The target is Phage killer protein from Lactobacillaceae.

Target sequence: MNYLTEEEIMEINRQIIQYAGEGMIQVLDPNGLNSIVEAPQQTFFGREAYPTVWLKAAYYLQKLTKKHVFADGNKRTALEATKVFLLLNNINVKFHGIEAGQMVLDVTNSPDSEEVMLKVARYLKNHQIKNKSE

Starting nanobody sequence: EVQLVESGGGLVQPGGSLTLSCAASGFTFSSYDMAWYRQAPGKKRELVAGIDTGGEIIYADSVKGRFTISRDNAKNSVYLQMNSLRAEDTAVYYCAAIERIDLGDYIMRWYWGQGTLVTVSS

This is the structural model for those sequences.
């Protein structure tokens, strides 16, 4: 399992703000960023806290959307970081455009809960672009 | 509301002993795994000992043979007996409750106490 680093998430945010041509590139909550990077990897009694790649991806999307780690670009950073995480694990998802934007807005307007996280995980899994067997 | 209140921290000489206690409320205690973590200045919080709902126990290698975790479901309490204390055991000790959430997949969520300071010094 390949996980996101703090540096990778910060670089994604930086590129988003630079491309937009406006906004501030700043980490407002360094401890929050560290927690988002560490939690998907956490185990207890040999069990993973988030036992599927889809729950790990949903964790990144939900927490980066809701925790306001960055001064600007949190929602777009959440979207892009989630796609990067899945790509690092050889998973392509159809998660772009208006539909992806609406999913991020729905997460923004929903409770910061495990029930919402599971719905996001199911959404990402159902939008996987499957590779042909070689 | 999950509440965890640690007690029993203090100053102790190397080779000494302390007992930490954690009083829990706001949840069905017997249904949660319990653990002690510690955090020294400038270091990451680390697991010291854990005890699951069935009584299975794990320890960090650095404390095996010196520390004993136990739980008393009738008193909603978890304990850490610390013997043969060393300077490197100096840390803030945190009680944790771990909720297993079954939504078709199991997810784990940690709840934390405020911590109790243990200082091992001559």
């Amino acid at each position: 399992m390949n996980y996101l680093t703090e540096e990778e998430i910060m670089e994604i945010n930086r590129q988003i703000i630079q491309y937009a041509g406006e906004g501030m590139i700043q980490v407002l909550d360094p401890n929050g960023l560290n927690s988002i990077v560490e939690a998907p990897q956490q185990t207890f009694f040999g069990r993973e806290a988030y036992p599927t790649v889809w729950l790990k991806a949903a964790y990144y999307l939900q927490k980066l959307t809701k925790k306001h780690v960055f001064a600007d670009g949190n929602k777009r950073t959440a979207l892009e970081a989630t796609k990067v995480f899945l790509l690092l694990n050889n998973i392509n998802v159809k998660f772009h455009g208006i539909e992806a934007g609406q999913m991020v807005l729905d997460v923004t307007n929903s409770p910061d809960s495990e029930e919402v996280m599971l719905k996001v995980a199911r959404y990402l899994k159902n939008h996987q672009i499957k590779n042909k067997s070689e | 509301e999950v509440q965890l209140v640690e007690s029993g921290g203090g100053l102790v000489q190397p080779g000494g002993s302390l007992t930490l206690s954690c009083a829990a409320s706001g949840f069905t205690f017997s249904s949660y795994d319990m653990a002690w973590y510690r955090q020294a200045p400038g270091k990451k919080r680390e697991l010291v000992a854990g005890i699951d709902t069935g009584g299975e126990i794990i320890y960090a290698d650095s404390v095996k043979g010196r520390f004993t975790i136990s739980r008393d479901n009738a008193k909603n309490s978890v304990y850490l007996q610390m013997n043969s204390l060393r300077a490197e055991d100096t840390a803030v000790y945190y009680c944790a409750a771990i909720e297993r959430i079954d939504l078709g997949d199991y997810i784990m969520r940690w709840y934390w106490g405020q911590g109790t300071l243990v200082t091992v010094s001559s």

All structures and binding effects described here come from computation rather than measurement.

The first mutant gives the binder proline in place of Asp33, glycine in place of Asp52, glutamine in place of Arg100 and tyrosine in place of Arg109. It is computed to be strongly unfavorable, so the starting design remains the parent sequence, the one on which new replacements are made. There, the two aspartates lie against target Phe44 and Phe45 respectively, Arg100 sits near the like-charged target Arg47, and Arg109 forms a salt bridge with target Glu114. Losing that bridge may outweigh any relief of repulsion, but the mutant cannot be placed reliably on the target, and no single replacement can be blamed.

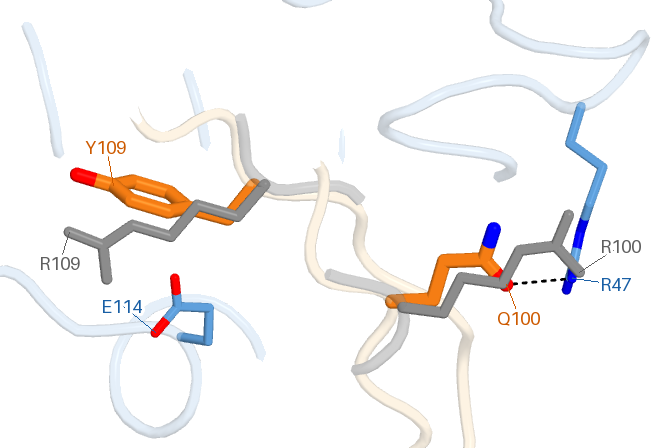
Tyrosine in place of Arg109 and glutamine in place of Arg100, with old side chains gray, new ones orange, and target Arg47 and Glu114 blue. Dashes in these pictures mark polar contacts in a single prediction; the text follows the consensus of the predictions, so the two can differ.

Aspartate in place of Leu103, in the binder's CDR3, is also computed to be very unfavorable. The leucine rests against target Glu114, Glu115 and Leu118. No trustworthy complex emerges for the mutant, plausibly because it trades a nonpolar contact for a negative charge beside two glutamates.

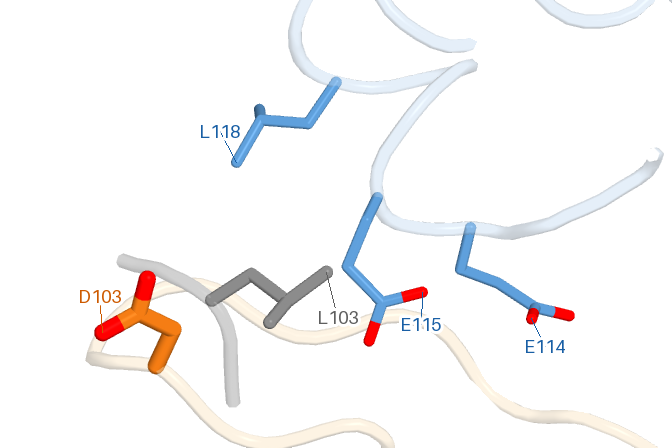
Aspartate in place of Leu103, laid onto the parent's pose beside target Glu114, Glu115 and Leu118.

Leucine in place of Tyr106 in CDR3 is computed to be favorable, and this mutant becomes the parent sequence. The tyrosine lies against target Arg47, whereas leucine only grazes Arg47, Glu48, Ala49 and Pro51. Binder Leu47 also loses its contact with target Phe44. These contacts do not explain the gain, though perhaps the loop settles more easily without the large ring.

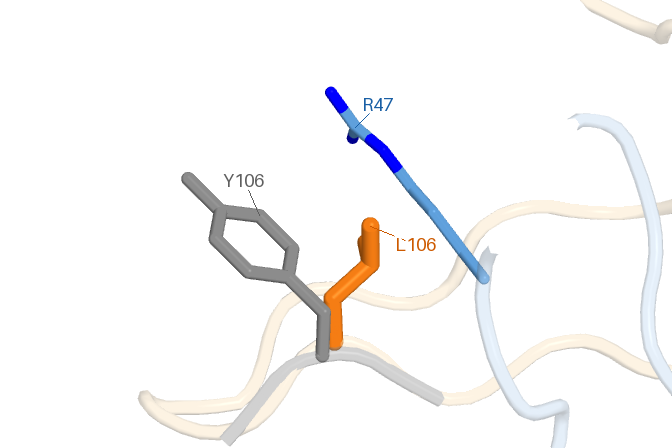
Leucine in place of Tyr106, with target Arg47.

With glutamate in place of Ile58 in CDR2, the computed effect is unfavorable. Both side chains contact target Phe45, and glutamate adds a hydrogen bond to its backbone. Elsewhere, binder Tyr37 picks up target Gln42 and Thr43, and binder Arg45 bonds to target Asn34. However, the salt bridge from binder Lys44 to target Glu38 disappears, as do the contacts of binder Asp105 and Met108 with target Leu55 and Phe44. In this background, the new bonds may not repay those losses and the cost of drawing a carboxylate partly out of water.

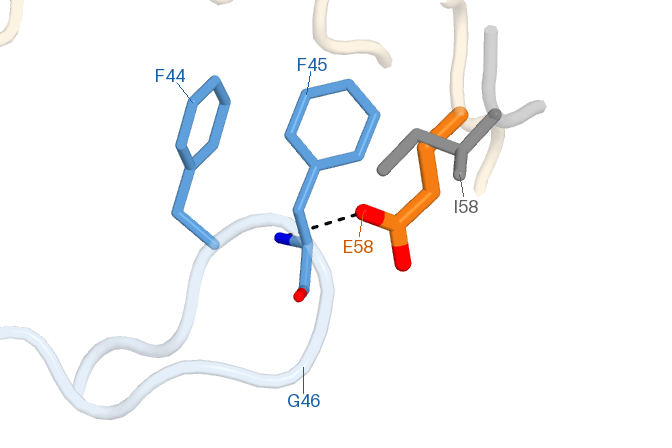
Glutamate in place of Ile58, with target Phe44, Phe45 and Gly46.

Methionine in place of Ala35 in CDR1 is computed to be highly unfavorable. The alanine's methyl group sits directly against target Phe44, and the mutant has no dependable binding pose. There is probably too little room for the longer side chain.

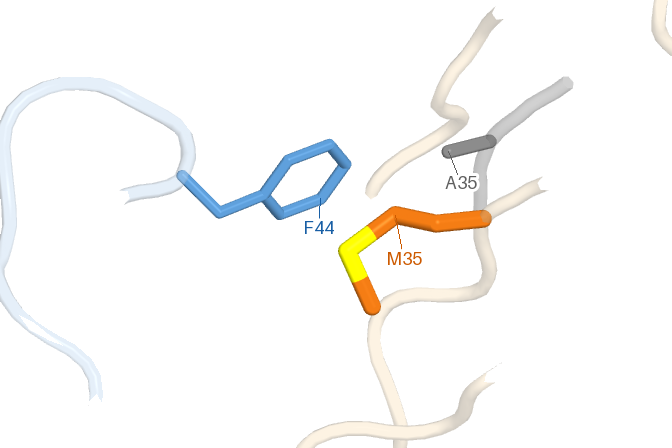
Methionine in place of Ala35, with target Phe44.

The next mutant combines isoleucine in place of Asp52, leucine in place of Ile57, asparagine in place of Asp105 and lysine in place of Leu106. Together they are computed to be strongly unfavorable. In the parent sequence, Asp52 contacts target Phe45, Ile57 just brushes it, Asp105 meets target Leu55, and Leu106 lies near target Arg47. Lysine could be repelled by that arginine, but with an uncertain pose and simultaneous replacements, the cause stays open.

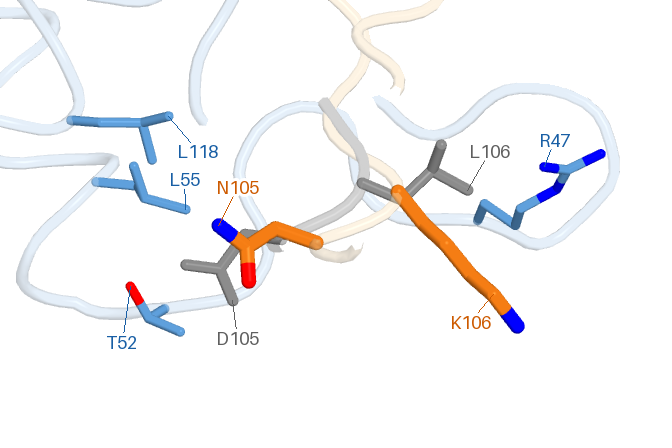
Asparagine in place of Asp105 and lysine in place of Leu106, with target Arg47, Thr52, Leu55 and Leu118.

For leucine in place of Met108 in CDR3, the computed result is favorable, and the replacement joins the parent sequence. Methionine touches target Phe44, Arg47, Glu48 and Ala49. Leucine keeps only Arg47 and Ala49, along with the backbone-to-backbone hydrogen bond to Ala49. Added contact therefore cannot be the reason, but the less flexible leucine may be cheaper to hold in place.

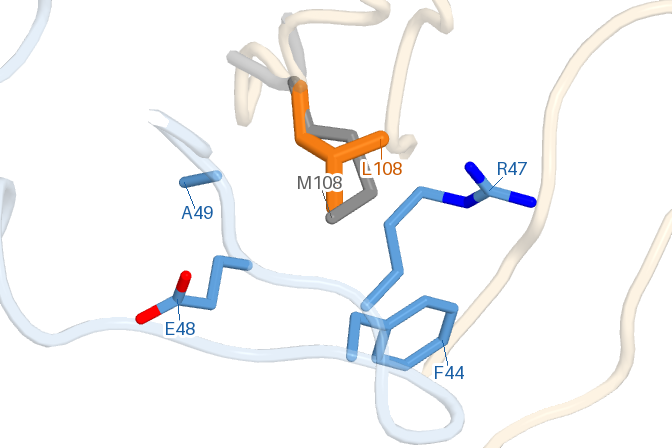
Leucine in place of Met108, with target Phe44, Arg47, Glu48 and Ala49.

Glutamate in place of Ile58, tried on this updated parent, is computed to be very unfavorable. It again bonds to the backbone of target Phe45, while binder Tyr37, Lys44 and Arg45 gain hydrogen bonds to target Thr43, Gln41 and Asn34. Again the salt bridge to target Glu38 and the contact between binder Asp105 and target Leu55 are lost. Extra hydrogen bonds need not improve predicted binding.

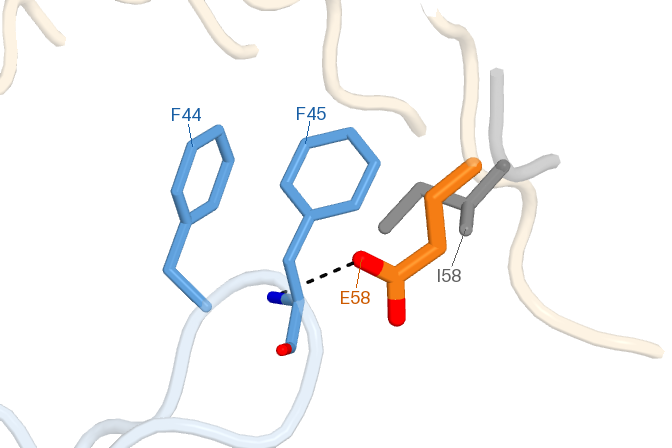
Glutamate in place of Ile58, with target Phe44 and Phe45.

Another mutant carries glutamate in place of Ile58 alongside leucine in place of Asp52, lysine in place of Arg109 and phenylalanine in place of Trp110. The set is computed to be favorable, and all four enter the parent sequence. Leu52 reaches both target Phe44 and Phe45, where aspartate meets only Phe45, and a nonpolar side chain should suit those rings. Glu58 makes its hydrogen bond to the Phe45 backbone.

In CDR3, Lys109 keeps the salt bridge to target Glu114 and also lies against it, though close to the positive target Lys63. Phe110 retains target Gln42 and Ala49 but gives up Thr43 and Phe44. In the binder's framework, Tyr37 engages target Gln42 and Thr43, and Gln39 bonds to target Glu38 as Lys44 loses its bridge. Leu52 is an appealing explanation, but no mutant isolates it, and Glu58 may be either helpful here or merely tolerated.

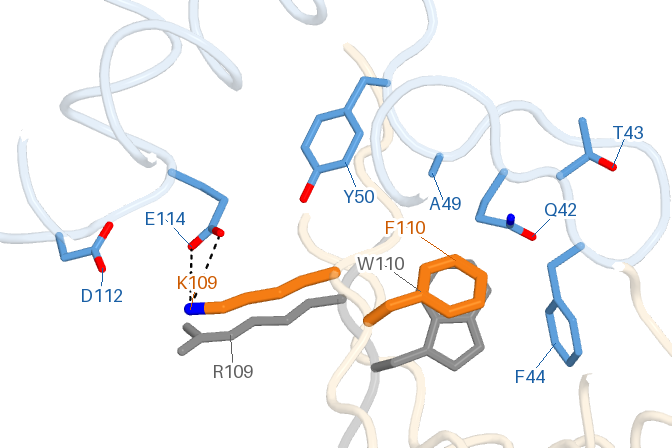
Phenylalanine in place of Trp110 and lysine in place of Arg109, with target residues including Gln42, Phe44, Ala49 and Glu114.

Phenylalanine in place of Asp33, isoleucine in place of Glu58, arginine in place of Ile101 and phenylalanine in place of Ile107 are jointly computed to be strongly unfavorable. Binder positions 33 and 58 still touch target Phe44 and Phe45, but the hydrogen bond from 58 is gone. Arg101 gains salt bridges to target Glu114 and Glu115, while Phe107 keeps target Tyr50 and Glu114 and exchanges Leu55 for Pro51. Binder Gln39, Glu56 and Asp105 lose contacts with target Glu38, Phe45 and Pro51. The bulkier residues may disturb the fit more than the salt bridges help, although their effects cannot be separated.

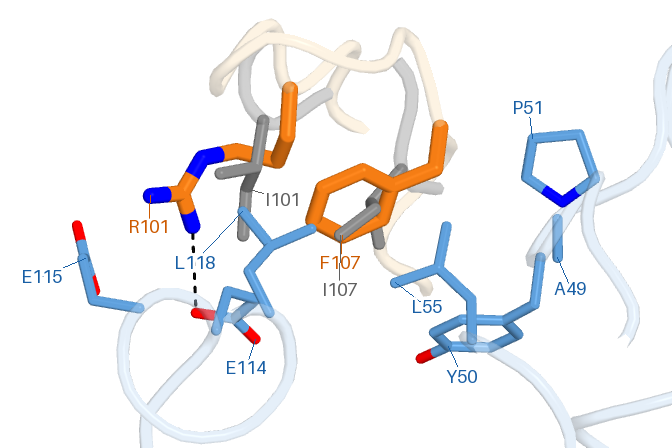
Phenylalanine in place of Ile107 and arginine in place of Ile101, with target residues including Tyr50, Pro51, Leu55, Glu114 and Glu115.

Histidine in place of Leu103 is computed to be unfavorable. In the current parent, leucine contacts target Glu114 and Glu115. Histidine shifts to Glu115 and Leu118 and hydrogen-bonds to Glu115, while binder Gln39 and Asp105 let go of target Glu38 and Pro51. Taken with the aspartate result, this suggests that leucine's nonpolar shape fits best despite the acidic neighbors.

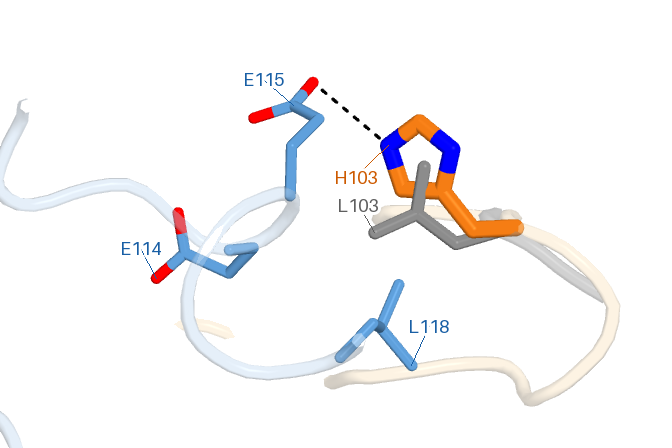
Histidine in place of Leu103, with target Glu114, Glu115 and Leu118.

Putting proline in place of Ile101 in CDR3 has a large unfavorable computed effect. Isoleucine rests on target Glu114, which proline hardly reaches. Binder Asp105 also loses target Pro51 and Leu55, and binder Leu106 loses target Arg47, so proline's constrained backbone probably reshapes the loop.

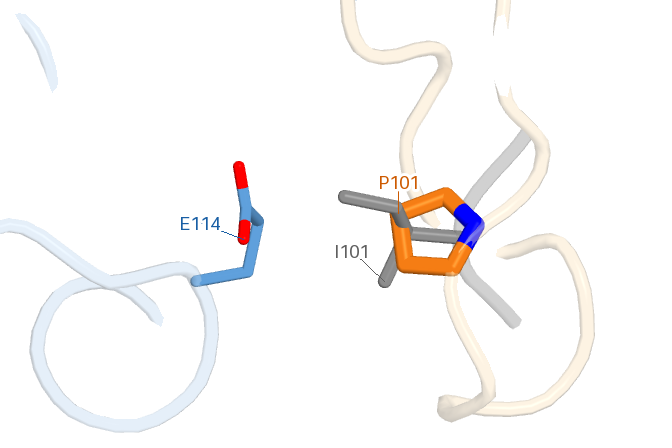
Proline in place of Ile101, with target Glu114.

Proline in place of Leu108 is likewise computed to be highly unfavorable. Leucine contacts target Arg47 and Ala49 and pairs its backbone with that of Ala49. The mutant yields no reliable pose, but proline lacks an amide hydrogen and restricts the backbone, and either feature could break that pairing.

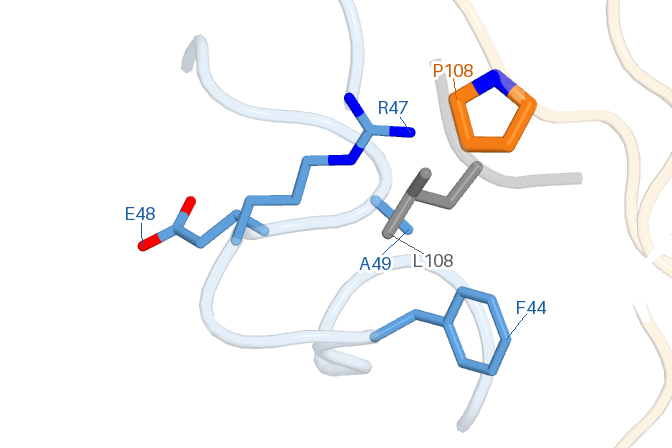
Proline in place of Leu108, with target Phe44, Arg47, Glu48 and Ala49.

Asparagine in place of Leu106 is computed to be about neutral, and the parent sequence stays. Leucine by now rests against target Arg47, whereas asparagine only skims Glu48, Ala49 and Pro51. Binder Asp105 also loses target Pro51. Neither lost contact appears essential.

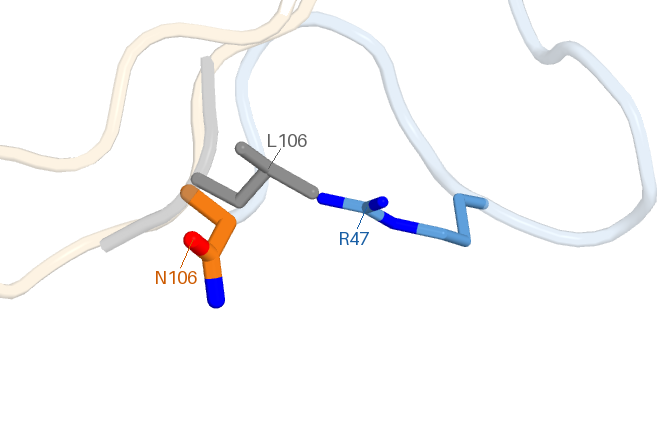
Asparagine in place of Leu106, with target Arg47.

With threonine in place of Leu106, predicted binding is essentially unchanged, so leucine is kept. Threonine trades the firmer contact with target Arg47 for light touches on Arg47, Glu48, Ala49 and Pro51. This fits the idea that removing tyrosine matters more than installing leucine.

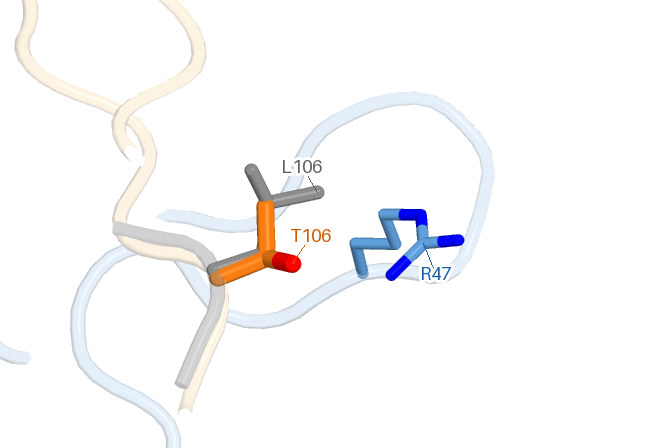
Threonine in place of Leu106, with target Arg47.

The best design overall carries Leu52, Glu58, Leu106, Leu108, Lys109 and Phe110. It is computed to be far more favorable than the start, and its interface is modelled with confidence.

Final sequence: EVQLVESGGGLVQPGGSLTLSCAASGFTFSSYDMAWYRQAPGKKRELVAGILTGGEIEYADSVKGRFTISRDNAKNSVYLQMNSLRAEDTAVYYCAAIERIDLGDLILKFYWGQGTLVTVSS

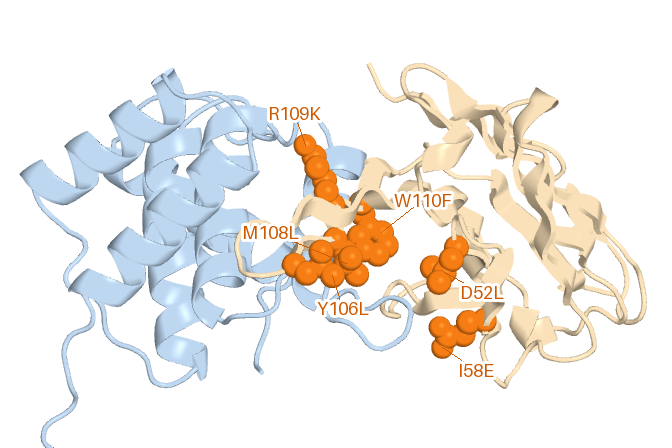
The final complex, with the target pale blue, the binder pale orange and the side chains that differ from the start as orange spheres.

The predictions favor a binder that closely surrounds target Phe44 and Phe45, with a small alanine at 35 and nonpolar side chains at 47, 52 and 98. In CDR3, they favor aliphatic Ile101 and Leu103 against target Glu114 and its neighbors, Ile107 against target Tyr50 and Leu55, and a positive residue at 109 paired with target Glu114. Binder position 108 does best as leucine, with its backbone bonded to target Ala49, while 106 accepts leucine, asparagine or threonine. Support for the choices at 52, 107, 109 and 110 comes only from combined replacements, and 47 and 98 are never varied.

The predictions argue against bulk at binder position 35, aspartate or histidine at 103, proline at 101 or 108, and glutamate at 58 introduced alone. On this target, a new hydrogen bond or salt bridge is worth judging alongside the contacts lost elsewhere.